Designing a nanobody against a Cro/C1-type helix-turn-helix domain protein

Target, a Cro/C1-type helix-turn-helix domain protein: MTGIEAIKQNMTLAELSRRLGITRGAVAQWKAKIPAERVLQIEKVTGIDRSILRPDLFSEEGHSA

Starting nanobody, numbered sequentially along the chain: EVQLAESGGGLVEPGGSLRLSCAASGRLGRRYGMGWGRQAPGKQRELVATISSSGSLDYVDSVKGRFTISRDNAKNTVYLQMNSLKPEDTAVYYCNANWFDSSGTPSSSWGQGTQVTVSS

The two are predicted to dock like this:
Amino acid sequence: MTGIEAIKQNMTLAELSRRLGITRGAVAQWKAKIPAERVLQIEKVTGIDRSILRPDLFSEEGHSA
Amino acid sequence: EVQLAESGGGLVEPGGSLRLSCAASGRLGRRYGMGWGRQAPGKQRELVATISSSGSLDYVDSVKGRFTISRDNAKNTVYLQMNSLKPEDTAVYYCNANWFDSSGTPSSSWGQGTQVTVSS
């Protein structure tokens, strides 16, 4: 499950864009990869762990996840 | 498998208070986030309060200063203290959890919901 797919289980991307103060188009451009500078804000807003959002940037146990 | 059980909902007059609880049955592990969403009739469910795996808190503007989320990590339980309730807070309140299962796979779940009604 990608970070974007995890977010969509908790809120719409339209709601996410409102919470972040950016456009829906900006969120749509992320496709499969959340920008690194947004990860901690999204973790705060959604409750989804940063290692779920970007496993390539955040890991406490390994890189193979 | 993790199941979420909400409690504490009810009927309350405007200006009143309620405290919601949500207990997780099963193992959430060390890294999990929890939160509360609500869904009023005819509207989409909205996440109103969250506590992240790192302990960071967030609230939607409409509840800031009135609602407080807290967590007892030892019990895998999250609470929502709702003060100064308004009729527009009327909704079914759902508990949410985001965790890693025993295989390390990301998981997300919502509870069955508890009704909160604020009416004179």
């Amino acid at each position: 499950m990608t970070g974007i797919e995890a977010i969509k289980q908790n809120m719409t991307l339209a709601e996410l864009s409102r919470r972040l103060g950016i456009t829906r188009g900006a969120v749509a451009q992320w496709k499969a990869k959340i920008p690194a500078e947004r990860v901690l804000q999204i973790e705060k807003v959604t409750g989804i762990d940063r290692s779920i959002l970007r496993p390539d940037l955040f890991s406490e146990e390994g890189h193979s996840a | 498998e993790v199941q979420l059980a909400e409690s504490g909902g009810g009927l309350v007059e405007p200006g009143g208070s309620l405290r919601l609880s949500c207990a997780a049955s099963g193992r959430l592990g060390r890294r999990y986030g929890m939160g509360w969403g609500r869904q009023a009739p005819g509207k989409q469910r909205e996440l109103v309060a969250t506590i992240s795996s790192s302990g960071s808190l967030d609230y939607v503007d409409s509840v800031k200063g009135r609602f407080t989320i807290s967590r007892d990590n030892a019990k895998n339980t999250v609470y929502l203290q709702m003060n100064s309730l308004k009729p527009e807070d009327t909704a079914v309140y759902y508990c949410n959890a985001n965790w890693f299962d025993s295989s390390g796979t990301p998981s997300s779940s919502w509870g069955q919901g508890t009704q909160v009604t604020v009416s004179s």

Every structure and every effect on binding described here is a computer prediction, not a measurement.

1. What happens on changing the nanobody's arginine 31 to asparagine in CDR1 and phenylalanine 100 to leucine in CDR3? Prediction: Binding is essentially unchanged. Neither version settles into a reliable position on the target, so there are no contacts to compare. The starting design remains the baseline, the best design so far and the one each step builds on.

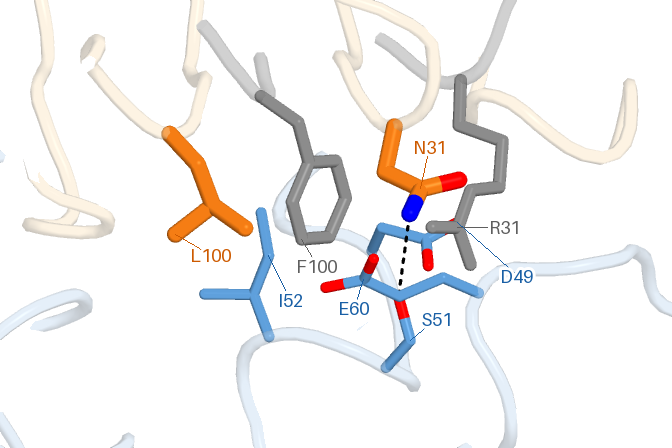
Arginine 31 to asparagine and phenylalanine 100 to leucine near target Asp49, Ser51, Ile52 and Glu60, with old side chains gray, new ones orange and target residues blue. Only one of the repeated predictions is pictured each time, with dashes for its possible hydrogen bonds; the text goes by what most predictions agree on, which may be fewer bonds.

2. What about serine 52 to threonine and serine 56 to threonine, both in CDR2? Prediction: The pair is expected neither to help nor to hurt. Each mutation adds a methyl group and keeps the hydroxyl, and the nanobody still has no well-defined binding position. The baseline stays.

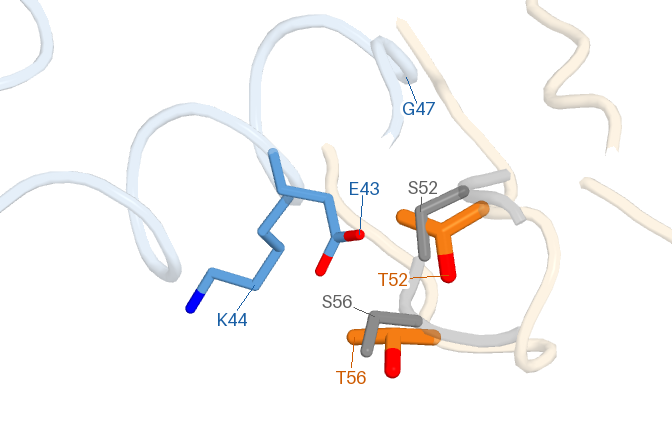
Serine 52 to threonine and serine 56 to threonine, with target Glu43, Lys44 and Gly47.

3. How does CDR3 respond to phenylalanine 100 to tryptophan with serine 108 to alanine? Prediction: This is a better predicted binder, and it becomes the baseline. A defined complex now appears. Trp100 hydrogen-bonds to target Ser51 and rests against that residue, Ile52 and Glu60, while Ala108 meets target Gln9. Tryptophan offers a broader ring than phenylalanine and adds a hydrogen-bond donor, which may suit this partly polar patch, though this step cannot divide the credit between the mutations.

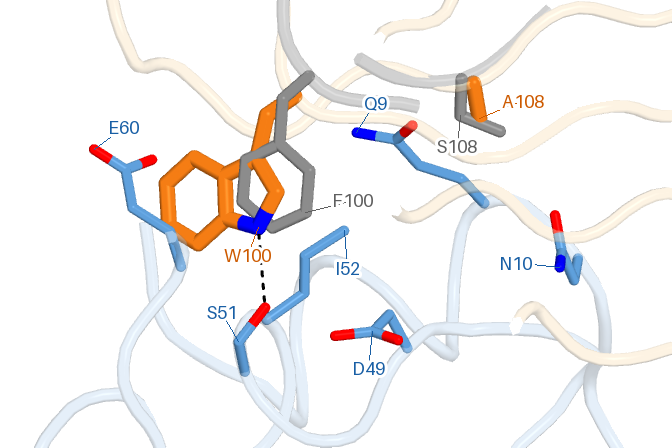
Phenylalanine 100 to tryptophan and serine 108 to alanine, with target Gln9, Ser51, Ile52 and Glu60.

4. What is the effect of glycine 33 to leucine in CDR1? Prediction: Predicted affinity decreases sharply, and the mutation is dropped. Gly33 only grazes target Gly47, and with leucine the nanobody can no longer be placed reliably. There is probably no room for a bulky side chain here, or the loop may need glycine's flexibility.

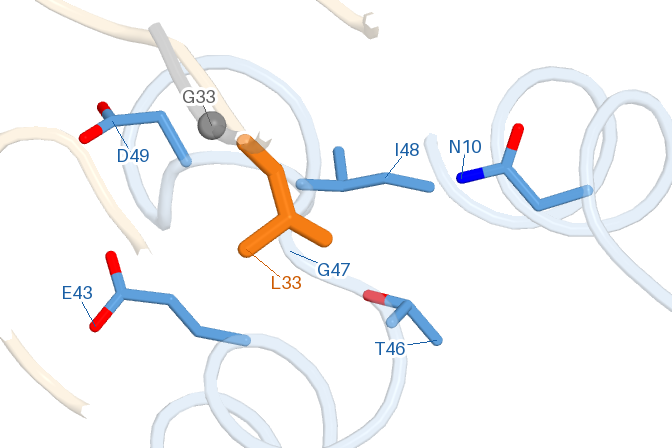
Glycine 33 to leucine, overlaid on the baseline's pose near target Thr46, Gly47 and Ile48.

5. How does the design fare with threonine 50 to tyrosine and leucine 57 to phenylalanine in CDR2? Prediction: It is a much poorer predicted binder, so the baseline stands. Thr50 hydrogen-bonds to the backbone of target Lys44 and lies against Thr46 and Gly47, whereas Leu57 hardly reaches Lys44. The variant has no dependable binding position. Crowding at the closely fitted position 50 is a plausible cause, but either ring could be responsible.

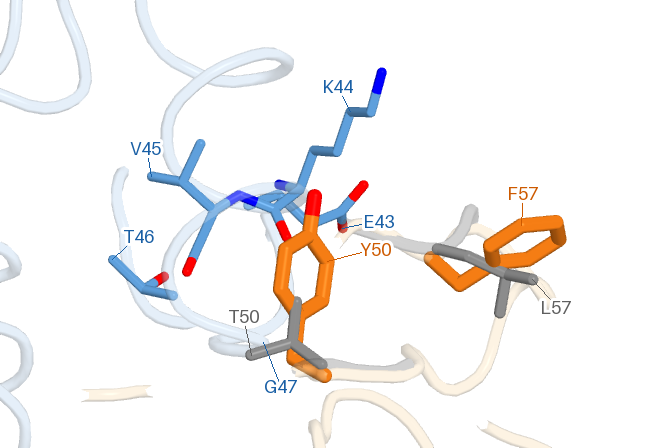
Threonine 50 to tyrosine and leucine 57 to phenylalanine, overlaid on the baseline's pose near target Lys44, Thr46 and Gly47.

6. What follows from proline 106 to valine in CDR3? Prediction: The mutation is predicted to be harmful and is not kept. Pro106 nestles against target Met1 and Ile52, and with valine the placement of the nanobody becomes uncertain. Valine is also nonpolar and similar in size, so the shape of the side chain may matter here as well as its hydrophobicity.

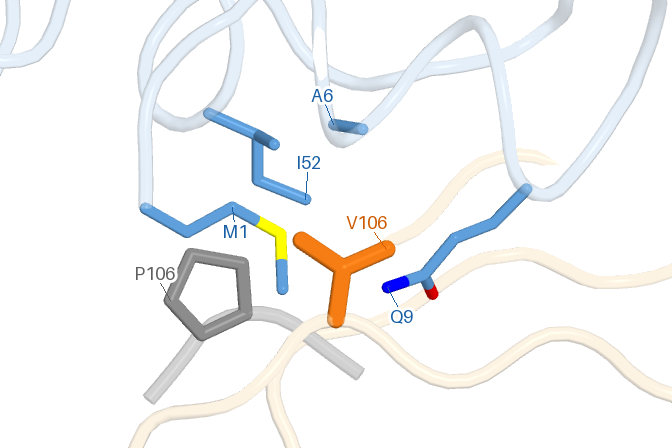
Proline 106 to valine, with target Met1, Ala6, Gln9 and Ile52.

7. What does aspartate 58 to serine do in CDR2? Prediction: It is predicted to be harmless, but brings no gain and is not adopted. Asp58 forms a salt bridge with target Arg19 and touches Lys44 and Val45. Serine keeps only the Lys44 contact, while the nanobody's Val60 comes to rest on Arg19. Either the salt bridge contributes little or the new packing makes up for it.

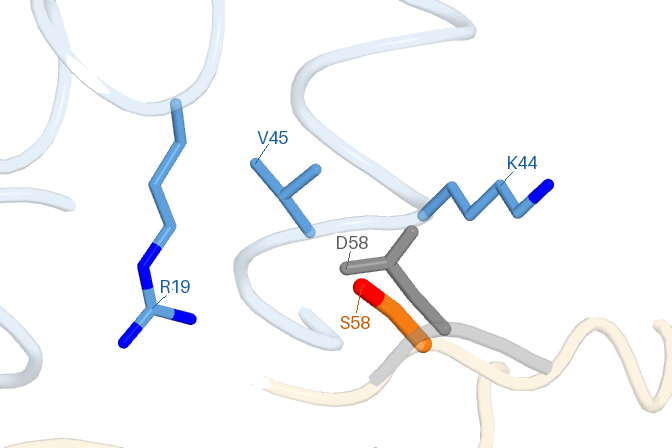
Aspartate 58 to serine, with target Arg19, Lys44 and Val45.

8. And proline 106 to serine in CDR3? Prediction: This is predicted to diminish binding, and proline stays. Ser106 still touches target Ile52 but loses Met1, and the nanobody's Trp100 parts from target Glu60. New contacts, from Thr50 to the backbone of target Val45 and from Asn98 to target Gly47, do not appear to compensate. A small polar side chain probably covers this nonpolar spot less well than a ring.

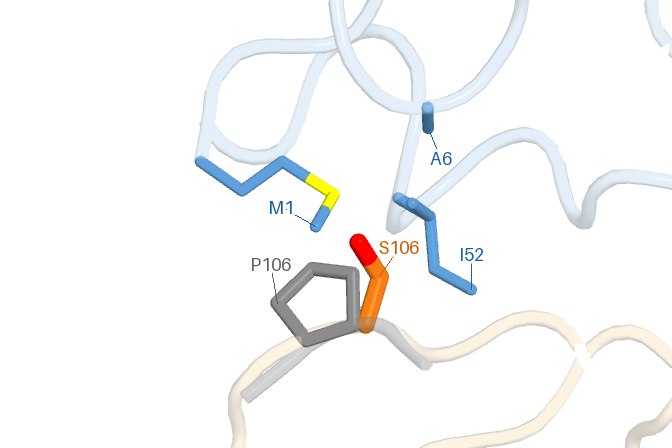
Proline 106 to serine, with target Met1, Ala6 and Ile52.

9. What comes of tryptophan 100 to tyrosine in CDR3? Prediction: Predicted affinity decreases, so tryptophan is retained. Tyr100 preserves the hydrogen bond to target Ser51 and the contact with Ile52, but no longer packs against Ser51 or Glu60. The nanobody's Ser52 also loses touch with target Glu43. Because the hydrogen bond survives, tryptophan's advantage seems to lie in its larger surface.

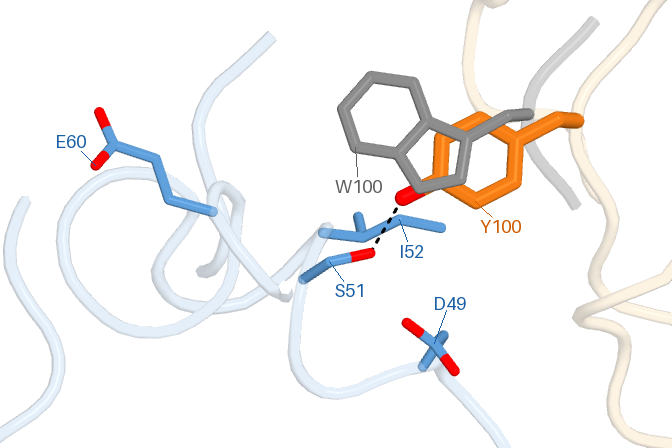
Tryptophan 100 to tyrosine, with target Asp49, Ser51, Ile52 and Glu60.

10. What is the result of serine 52 to isoleucine in CDR2? Prediction: The mutation is predicted to boost binding and joins the baseline. Serine touches only target Glu43, while isoleucine spans Glu43, Lys44 and Gly47. The nanobody's Ser56 and Val60 also gain contact with target Lys44 and Arg19, respectively. In exchange, Ser53 loses a hydrogen bond to target Asp49, Pro106 leaves Met1, and Ala108 leaves Gln9. Nonpolar packing against the carbon portions of these charged target residues may outweigh the losses.

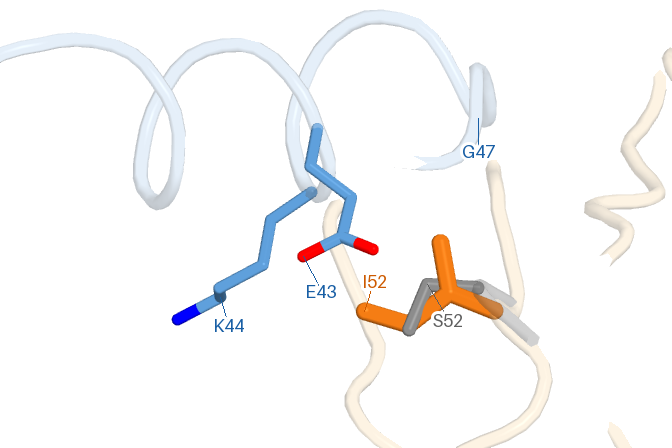
Serine 52 to isoleucine, with target Glu43, Lys44 and Gly47.

11. What if CDR3 carries asparagine 96 to tyrosine and asparagine 98 to tyrosine? Prediction: The pair is expected to hurt considerably and is discarded. Asn96 hydrogen-bonds to target Asn10, and Asn98 sits against target Ile48. With the tyrosines, no convincing complex forms. The rings may be too large for the space the compact amides occupy, although their separate effects are unknown.

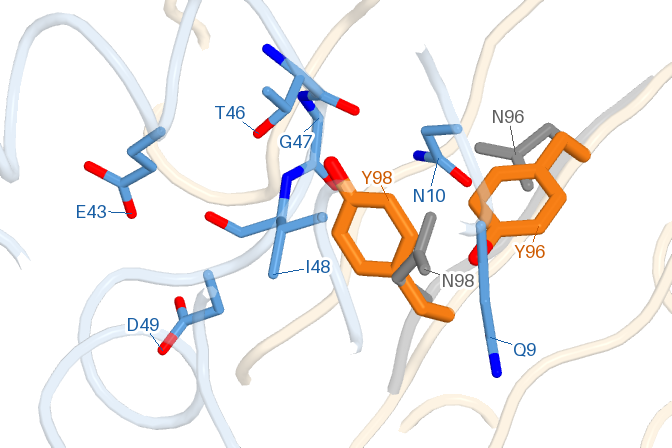
Asparagine 96 to tyrosine and asparagine 98 to tyrosine, overlaid on the baseline's pose near target Asn10, Gly47 and Ile48.

12. How does proline 106 to phenylalanine in CDR3 turn out? Prediction: Predicted affinity holds about level, and the baseline is unchanged. Pro106 now touches only target Ile52, and phenylalanine extends to Ile48 and Asp49 too. The nanobody's Asn98 gains a hydrogen bond to target Asn10 and contact with Gly47, and Trp100 reaches Asp49. However, Trp100 loses its hydrogen bond to target Ser51, and the nanobody's Thr50 and Ile52 lift off Gly47. The gains and losses seem to cancel.

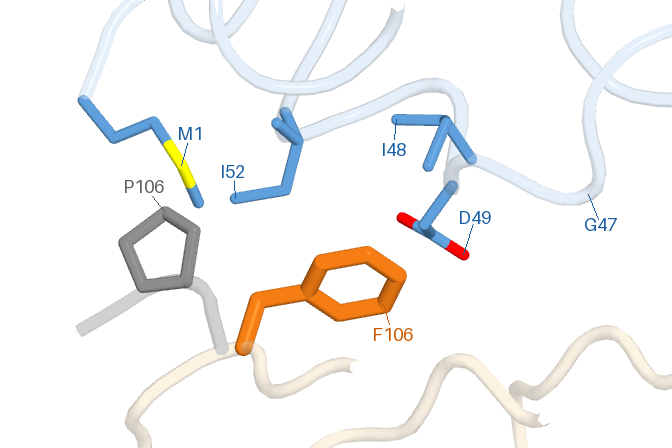
Proline 106 to phenylalanine, with target Ile48, Asp49 and Ile52.

13. What happens in CDR2 with threonine 50 to arginine and serine 53 to tyrosine? Prediction: Binding is predicted to diminish greatly, and neither mutation is kept. Thr50 fits against target Gly47 and bonds to the Lys44 backbone, while Ser53 only brushes target Asp49. The variant cannot be positioned with confidence. As in step 5, a large side chain at position 50 is suspect, but its partner may contribute.

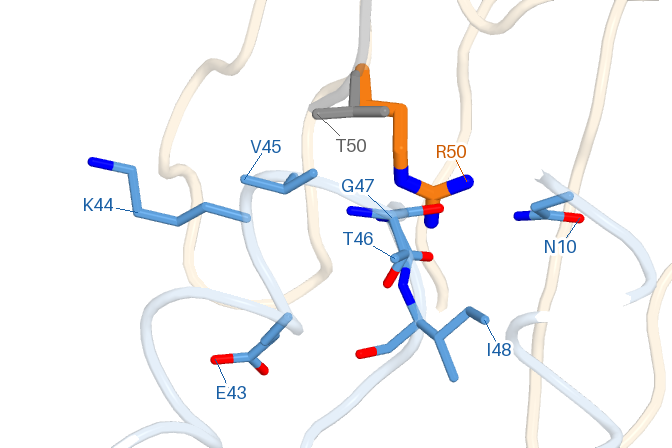
Threonine 50 to arginine, overlaid on the baseline's pose near target Lys44, Thr46 and Gly47.

14. What about arginine 31 to lysine in CDR1 with threonine 50 to isoleucine in CDR2? Prediction: The result is a far poorer predicted binder and is set aside. Arg31 forms a salt bridge with target Asp49, hydrogen-bonds to Ser51 and the Ser59 backbone, and lies against Glu60 and Glu61. Lysine keeps the charge but lacks arginine's branched hydrogen-bonding tip. Isoleucine is bulkier than Thr50 and has no hydroxyl to offer the target's Lys44 backbone. Either change could explain why the binding position becomes uncertain.

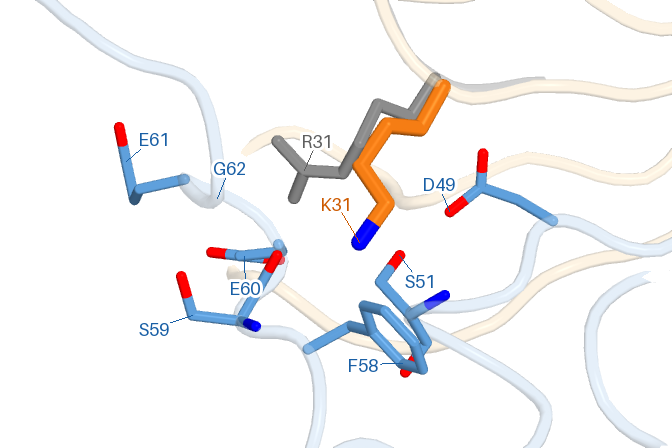
Arginine 31 to lysine, overlaid on the baseline's pose near target Asp49, Ser51, Ser59, Glu60 and Glu61.

15. What is the effect of arginine 30 to lysine in CDR1 with isoleucine 52 to valine in CDR2? Prediction: Together they are predicted to be harmless, with no advantage over the baseline, which stays. Arg30's salt bridge to target Glu61 disappears, and lysine finds no lasting partner. Val52 keeps target Glu43 and Gly47 but falls short of Lys44. Neither lost contact appears essential.

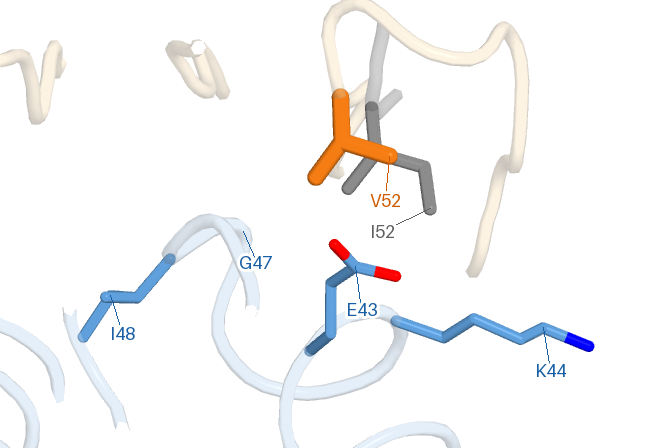
Isoleucine 52 to valine, with target Glu43, Lys44 and Gly47.

16. And arginine 30 to leucine in CDR1 with threonine 50 to isoleucine in CDR2? Prediction: Predicted affinity decreases steeply, so the baseline is retained. Leucine cannot form Arg30's salt bridge with target Glu61, isoleucine cannot form Thr50's hydrogen bond to the target's Lys44 backbone, and no reliable complex remains. Since the salt bridge is dispensable in step 15, and step 14 shares Ile50, position 50 is the likelier cause, though it is not changed alone.

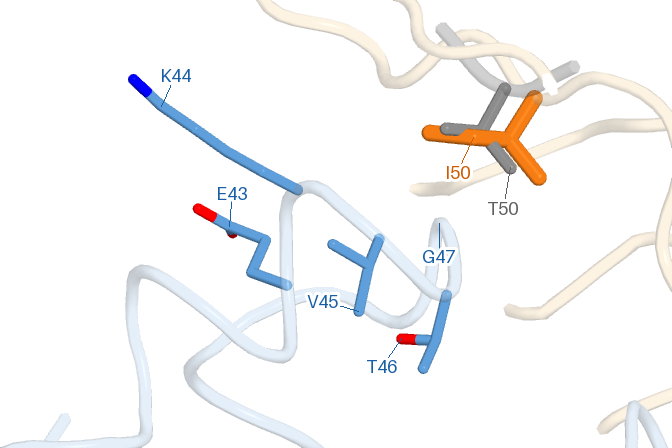
Threonine 50 to isoleucine, with target Lys44, Thr46 and Gly47.

17. How does the design respond to methionine 34 to tyrosine in CDR1 and serine 56 to tyrosine in CDR2? Prediction: The pair is predicted to be very harmful and is dropped. As before, residue 34 skims target Gly47 and residue 56 touches target Lys44. Elsewhere, the nanobody's Trp100 trades target Glu60 for Pro55 and Ala108 gains Met1, while framework residues Leu47 and Val60 lose target Met11 and Arg19. These shifts do not clearly explain so large a decline.

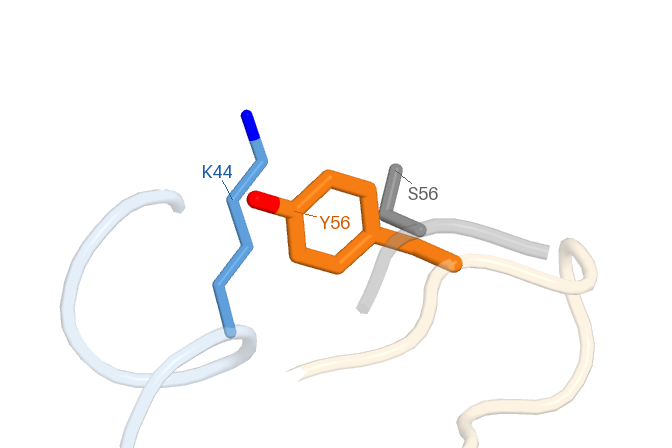
Serine 56 to tyrosine, with target Lys44.

18. What comes of threonine 50 to serine in CDR2 with serine 107 to arginine in CDR3? Prediction: Predicted affinity increases, and this becomes the baseline. Ser50 gives up threonine's hydrogen bond and only lightly touches target Lys44 and Gly47. Arg107 grazes target Met1, as serine does, and also Ile52. The gains lie elsewhere: the nanobody's Arg31 forms a salt bridge with target Glu43, while target Lys44 acquires a salt bridge from Asp58 and a hydrogen bond from the Leu57 backbone. Leu47 and Ser56 lose their contacts with target Met11 and Lys44. A smaller residue 50 may let CDR2 settle differently, but neither mutation can be credited alone.

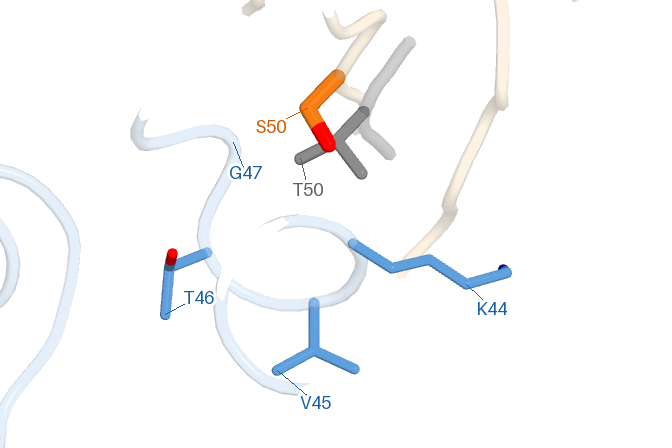
Threonine 50 to serine, with target Lys44, Val45, Thr46 and Gly47.

The best design overall comes from step 18 and carries Ser50, Ile52, Trp100, Arg107 and Ala108. It is a far better predicted binder than the start, with moderate confidence in its modelled interface.

Final nanobody: EVQLAESGGGLVEPGGSLRLSCAASGRLGRRYGMGWGRQAPGKQRELVASIISSGSLDYVDSVKGRFTISRDNAKNTVYLQMNSLKPEDTAVYYCNANWWDSSGTPRASWGQGTQVTVSS

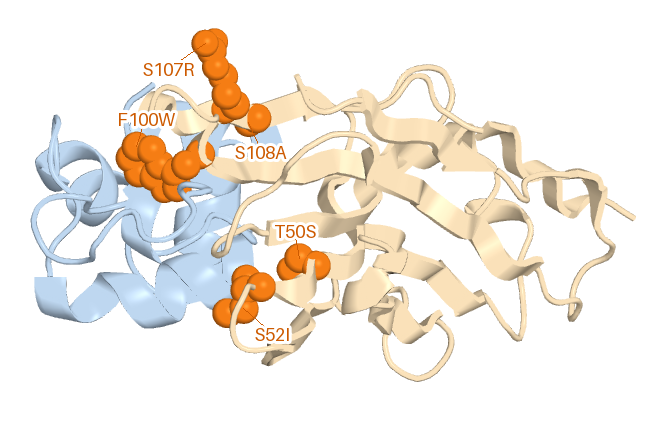
The whole final complex, with the target pale blue, the nanobody pale orange and side chains that differ from the start as orange spheres.

The predictions favor a broad aromatic side chain at nanobody position 100, where tryptophan bonds to target Ser51 and covers Ile52, Pro55 and Glu60. They also favor a branched nonpolar residue at position 52, against target Glu43 and Gly47. Position 106, beside target Met1 and Ile52, does best with proline or phenylalanine. Compact amides appear to suit positions 96 and 98, which bond to target Asn10 and to the backbone of Gly47 and Asp49, respectively.

Complementary charges complete the modelled interface. The nanobody's Arg31 pairs with target Glu43 and Asp49, despite lying near the like-charged Arg50. Its Asp58 pairs with target Arg19 and Lys44, although serine is tolerated there in an earlier baseline.

Above all, the predictions favor small residues facing the target's stretch from Lys44 to Gly47: glycine at nanobody position 33 and serine or threonine at 50. They argue against leucine at 33, valine or serine at 106, and tyrosine at 100. On the less direct evidence of paired mutations, they also discourage anything larger than threonine at 50, and tyrosine pairs at 96 and 98 or at 34 and 56.